The target is the bacterial hydrogenase assembly protein HypC.

Target sequence: MCQAIPGEVLAITPNSQPLVGRVDFRGMVREICLDCVPDVAIGEFVIVHAGFAISKMDKEEAKKTLELFDILDSAS

Starting nanobody, numbered sequentially along the chain: QVQLVESGGGLVQAGGSLRLSCAASRRSLSLRTMAWFRQAPGKEREFVAKIDWVLGTTTYGDSVKGRFTISRDKGKNTVYLQMDSLKPEDTAVYYCAAAYGRAKTNGPEEFDYWGQGTQVTVSS

All structures and binding outcomes described here come from a structure prediction model rather than from measurement.

## Binder positions 27 and 29

The first mutant, R27→K/L29→Y, alters CDR1, where R27 grazes the target's D70, D73 and S74, and L29 rests against target R26. By the score, it is comparable to the starting design, which remains the baseline. K27 lies against D73 and S74, while Y29 exchanges the R26 contact for a backbone hydrogen bond to D70. Gains and losses may roughly cancel.

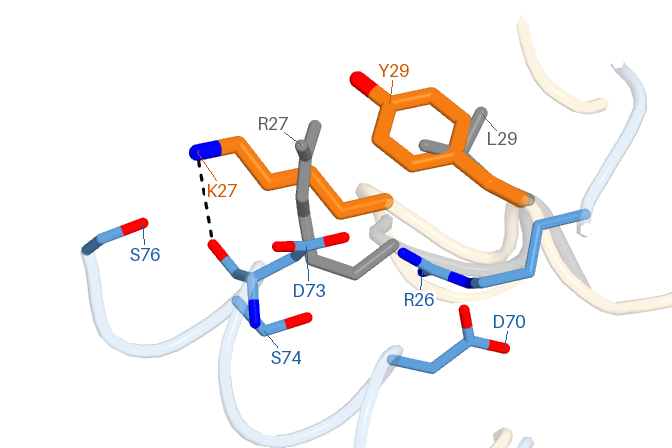
R27→K/L29→Y near target R26, D70, D73 and S74, with old side chains in gray, new ones in orange and target residues in blue. Dashes in these pictures mark polar contacts in a single prediction; the text follows the consensus of the predictions, so the two can differ.

## Binder positions 100 and 112

Y100→Q/D112→S changes CDR3. Y100 lies along the target's helical K63, L66 and E67 and hydrogen-bonds to D70, while D112 forms a salt bridge with K63. The pair is predicted to destabilize the complex and is dropped. No reliable binding pose emerges, plausibly because an aromatic surface and a complementary charge disappear together.

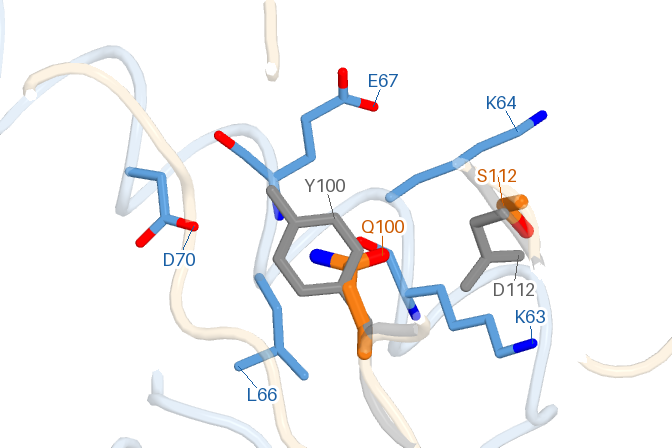
Y100→Q/D112→S overlaid on the baseline pose, near target K63, L66, E67 and D70.

## Binder positions 26 and 29

In R26→L/L29→I, the binder's R26 initially just brushes target S74, and L29 contacts the target's own R26. This mutant is superior by the score and becomes the baseline. L26 settles against S74, while I29 keeps the R26 contact and adds a backbone hydrogen bond to D70. CDR1 may fit the helix more closely, though neither mutation can be credited alone.

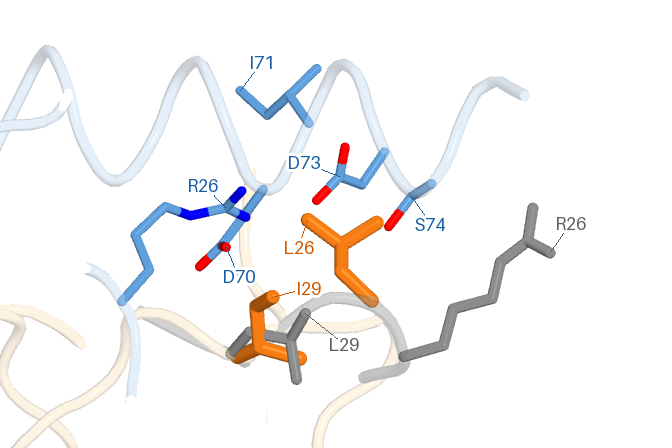
R26→L/L29→I beside target R26, D70 and S74.

## Binder position 102

R102→G removes a CDR3 side chain at a residue that contacts target I42 and hydrogen-bonds through its backbone to E8. The mutation is predicted to stabilize the complex and is carried forward. G102 loses the I42 contact but retains the bond to E8. The useful interaction therefore seems to belong to the main chain, which glycine may position with less strain.

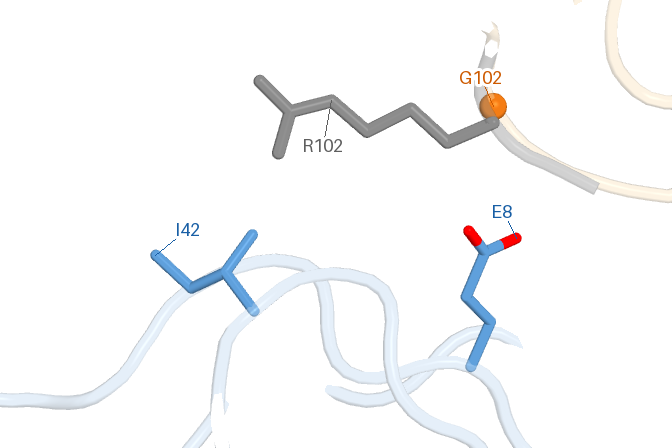
R102→G with target E8 and I42.

## Binder positions 29 and 102

I29→E/G102→P replaces two residues that make backbone hydrogen bonds, to target D70 and E8 respectively; I29 also touches target R26. The result is far inferior by the score and is discarded. The model cannot place the binder with confidence. Proline has no amide hydrogen to donate, and glutamate brings negative charge near D70, so either could be responsible.

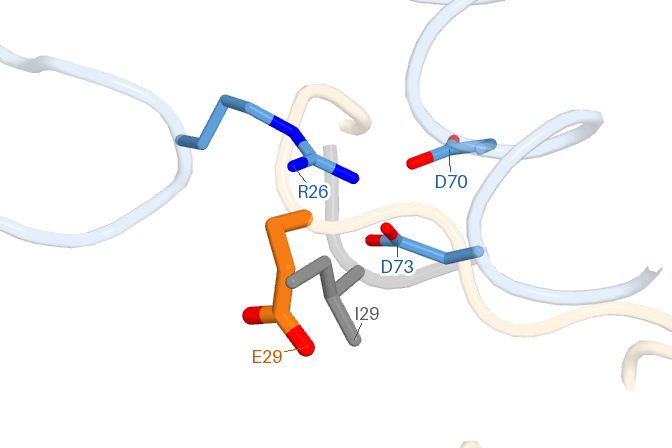
I29→E overlaid on the baseline pose, near target R26, D70 and D73.

## Binder position 112

D112→Y substitutes an aromatic ring for the aspartate paired with target K63. It is predicted to destabilize the complex severely, so D112 stays. Y112 still lies against K63, but the salt bridge is gone and binder Y100 no longer packs against D70. Packing on this lysine appears to be a poor substitute for matching its charge.

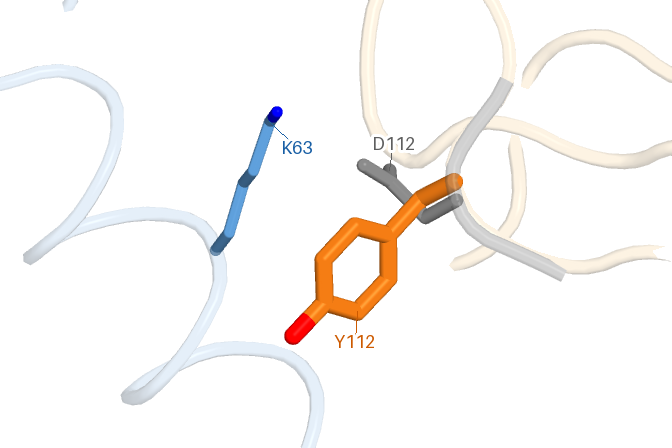
D112→Y with target K63.

## Binder position 113

Y113→D replaces a CDR3 tyrosine that both rests on target E67 and hydrogen-bonds to it. The score places this mutant as inferior, and it is set aside. D113 makes no lasting contact, and although binder S30 gains a bond to the target's L66 backbone, Y100 loses D70 and L26 loses S74. A short carboxylate probably cannot reach E67 and would be repelled if it did.

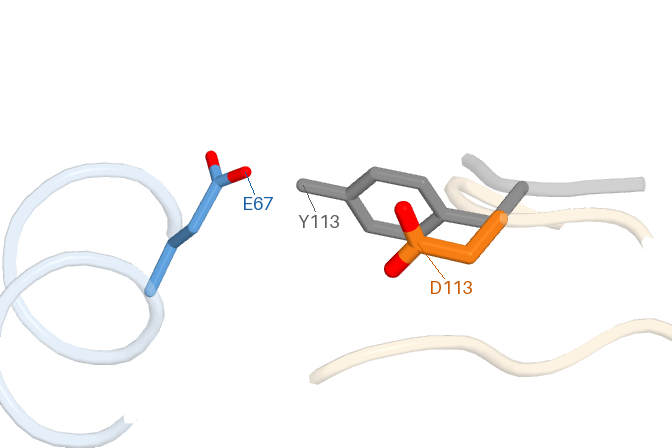
Y113→D with target E67.

## Binder position 101

G101→F adds a large side chain where CDR3 passes lightly over target E8, F45 and K63. Strong destabilization of the complex is predicted, and glycine is retained. F101 does contact F45, but the binder's L26 and Y100 lose their packing on S74 and D70. The ring may wedge the binder away from the helix.

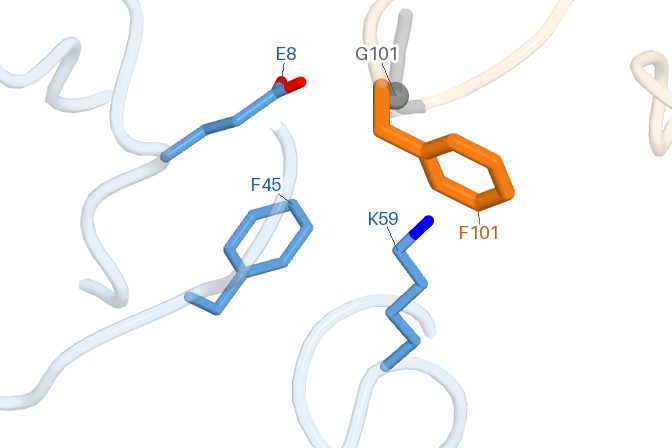
G101→F among target E8, F45 and K59.

## Binder positions 27 and 100

R27→H/Y100→R alters R27, whose backbone now hydrogen-bonds to target S74, and Y100, which spans K63, L66, E67 and D70. By the score the mutant is markedly inferior, leaving the baseline unchanged. No dependable pose is found. Both replacements of Y100 have had this effect, suggesting that its ring matters, although each came with a second mutation.

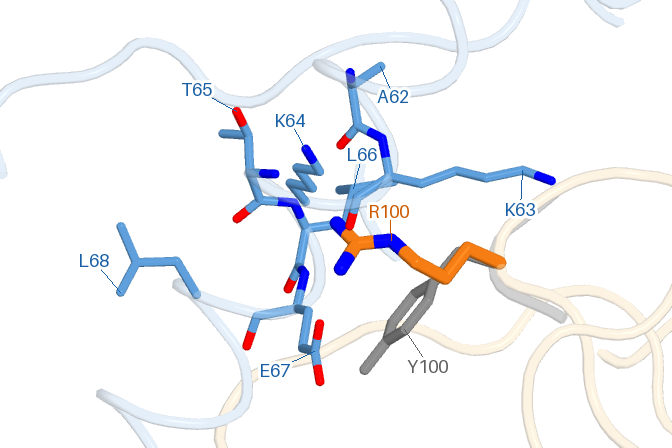
Y100→R overlaid on the baseline pose, near target K63, L66 and E67.

## Binder positions 30 and 34

S30→Y/M34→N changes two CDR1 residues. S30 hydrogen-bonds to target R26 and D70 and touches L66, whereas M34 has no persistent target contact. The combination is predicted to stabilize the complex greatly and becomes the baseline. Y30 packs against R26 and keeps the backbone bond to D70, while N34 stays out of contact. Binder V2, L26 and S28 gain contacts with E67, D70 and D73 respectively. A ring suits arginine's flat, charged head, but N34 could also help by reshaping the loop.

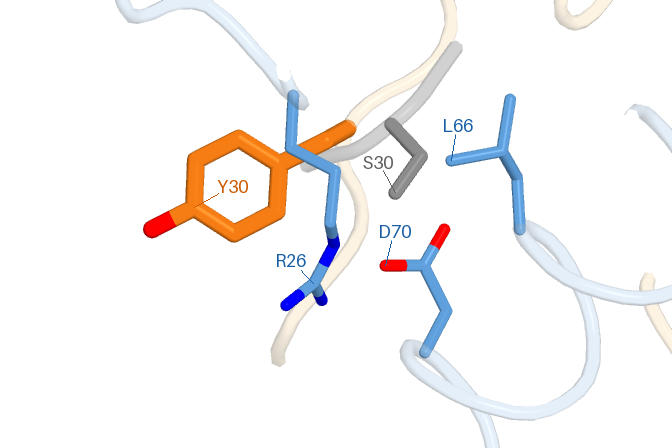
S30→Y with target R26, L66 and D70.

## Binder positions 30 and 101

Y30→S/G101→F removes the ring lying on target R26 and enlarges the glycine near E8, F45 and K63. This mutant is far inferior by the score and is not kept. S30 recovers its earlier hydrogen bonds and F101 meets F45, but binder L26 and S28 lose packing on the helix, despite new contacts from Q1 and I29. Since G101→F was already costly alone, the loss cannot be assigned to serine.

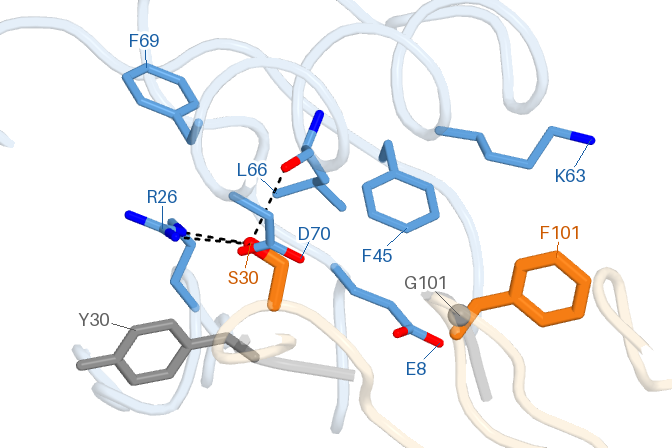
Y30→S/G101→F near target R26, F45, L66 and D70.

## Binder position 30

Y30→W enlarges the aromatic residue that lies against target R26 and bonds through its backbone to D70. The model predicts that it destabilizes the complex, and Y30 remains. W30 preserves both interactions and also reaches G27 in the same target loop. The contacts do not explain the loss, though the indole may fit less comfortably.

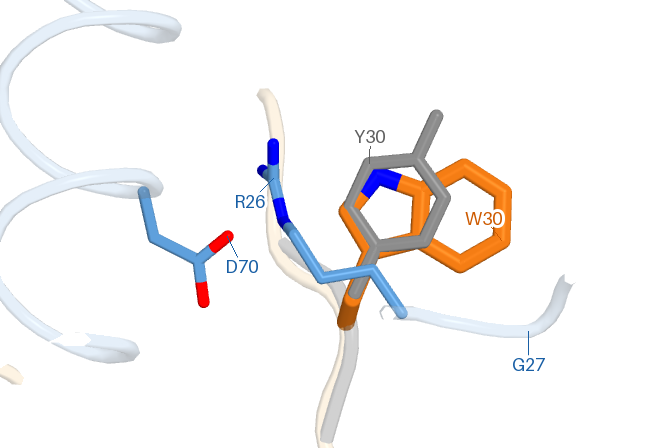
Y30→W with target R26, G27 and D70.

## Binder positions 26 and 54

L26→D/V54→S makes two hydrophobic residues polar. L26 covers target D70, I71 and S74, while V54, in CDR2, sits on the strand residues L10 and D24. Severe destabilization is predicted, and the pair is rejected. The binder's placement becomes uncertain. Aspartate may be repelled by D70 and serine may cover L10 poorly, but their effects cannot be separated.

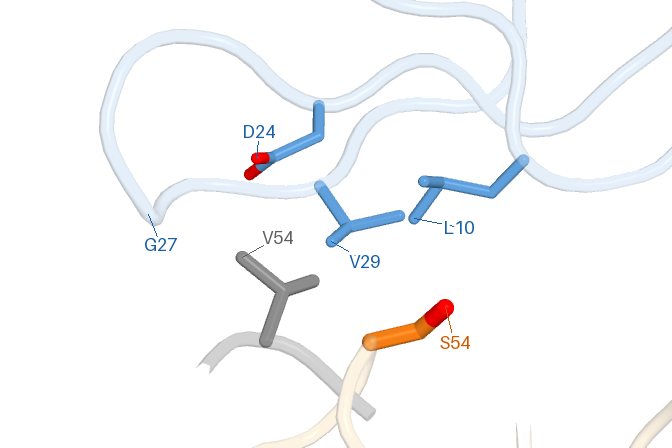
V54→S near target L10, D24 and V29.

## Binder position 54

V54→L lengthens the side chain resting on target L10 and D24. It is inferior by the score, so valine stays. L54 holds both contacts and adds target V29. The additional contact brings no net benefit, perhaps because compact, β-branched valine better matches the available space.

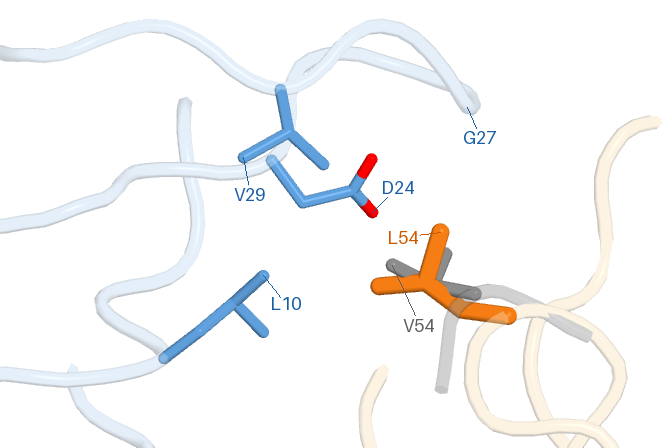
V54→L with target L10, D24 and V29.

## Binder positions 101 and 113

G101→A/Y113→F adds a methyl group near target E8, F45 and K63 and removes the hydroxyl from the tyrosine bonded to E67. Together they are predicted to destabilize the complex and are not adopted. A101 touches F45, and F113 packs on E67 without the hydrogen bond. Binder K104 also loses its bond to the target's I42 backbone. Crowding at 101, the missing hydroxyl, or both may account for this.

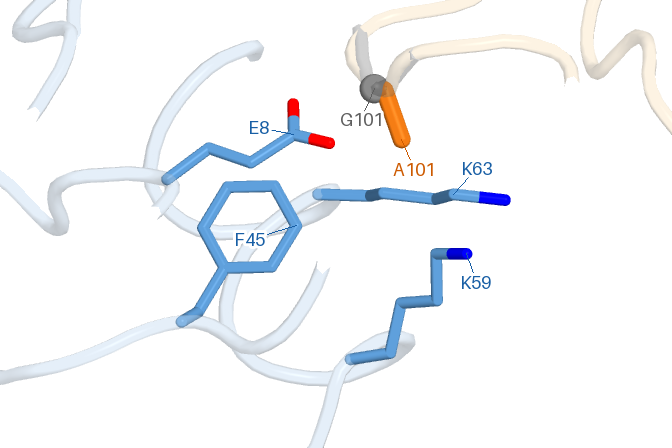
G101→A near target E8, F45 and K63.

## The hydroxyl at binder position 30

Y30→F removes only the hydroxyl from the residue contacting target R26 and D70. The mutant is much inferior by the score, and the baseline stands. F30 makes the same contacts, although binder K104 loses its bond to target I42. With the tryptophan result, this suggests a specific preference for tyrosine, for reasons the local contacts do not reveal.

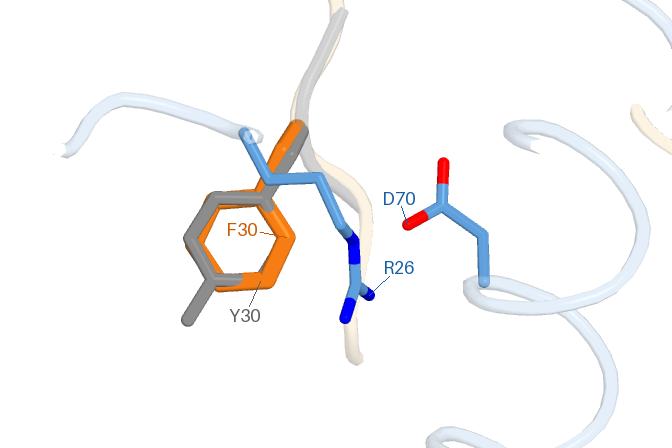
Y30→F with target R26 and D70.

## Binder positions 30 and 32

Y30→P/R32→E alters the tyrosine contacting target R26 and D70 and the CDR1 arginine that forms a salt bridge with E8. The pair is predicted to destabilize the complex strongly and is discarded. No trustworthy pose results. Proline cannot donate a backbone hydrogen bond to D70, and E32 would face a like charge; either may suffice.

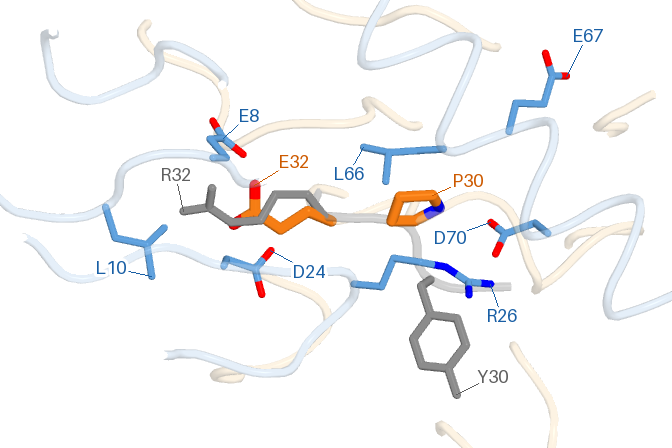
Y30→P/R32→E overlaid on the baseline pose, near target E8, R26 and D70.

## Binder positions 26 and 113

L26→M/Y113→W replaces the leucine on target D70, I71 and S74 and the tyrosine bonded to E67. The score marks it as far inferior, and neither mutation is retained. M26 loses S74, and W113 packs on E67 without hydrogen-bonding. Binder V2, R27 and Y100 lose packing on E67, S74 and K63 respectively, suggesting that one or both replacements disturb the fit along the helix.

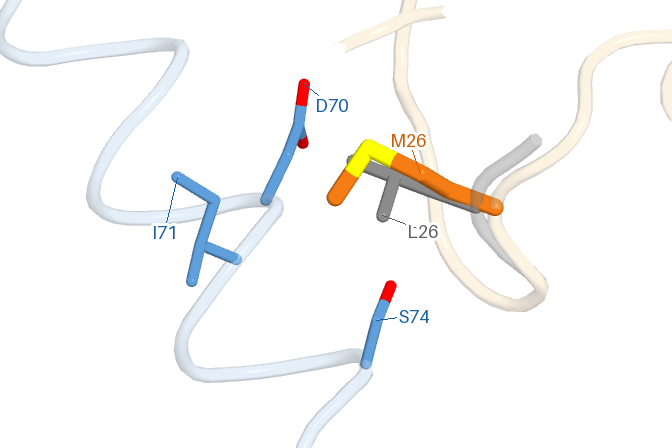
L26→M with target D70, I71 and S74.

## The resulting design

The best design carries R26→L/L29→I/S30→Y/M34→N/R102→G. It is far superior to the start by the score, and its interface is predicted with confidence.

Final sequence: QVQLVESGGGLVQAGGSLRLSCAASLRSIYLRTNAWFRQAPGKEREFVAKIDWVLGTTTYGDSVKGRFTISRDKGKNTVYLQMDSLKPEDTAVYYCAAAYGGAKTNGPEEFDYWGQGTQVTVSS

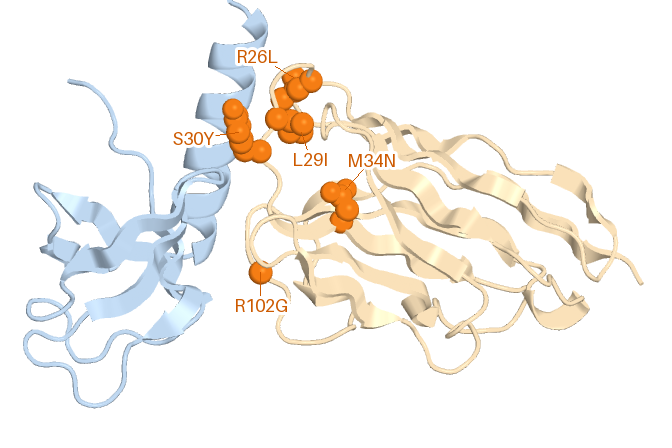
The final complex, with the target in pale blue, the binder in pale orange and side chains that differ from the start as orange spheres.

The predictions favor a binder that follows the target's helix from K63 to S74. Aspartate at 112 pairs with K63, while tyrosines at 100 and 113 combine packing with hydrogen bonds to D70 and E67. Leucine at 26 covers I71 and its neighbors, and the CDR1 backbone bonds to D70 and S74. At 30, tyrosine is preferred over phenylalanine or tryptophan against target R26. I29 and N34 belong to the favored design, but their individual contributions are unresolved.

On the target's strands, the favored arrangement places arginine at 32 opposite E8, compact valine at 54 on L10, and glycines at 101 and 102, with the latter's backbone bonded to E8. The predictions discourage bulk at 101 and the loss of charge at 112 or of the hydroxyl at 30. Mutants that put acidic residues beside target carboxylates, or proline at backbone hydrogen-bonding sites, also fare poorly, although most of that evidence comes from paired mutations.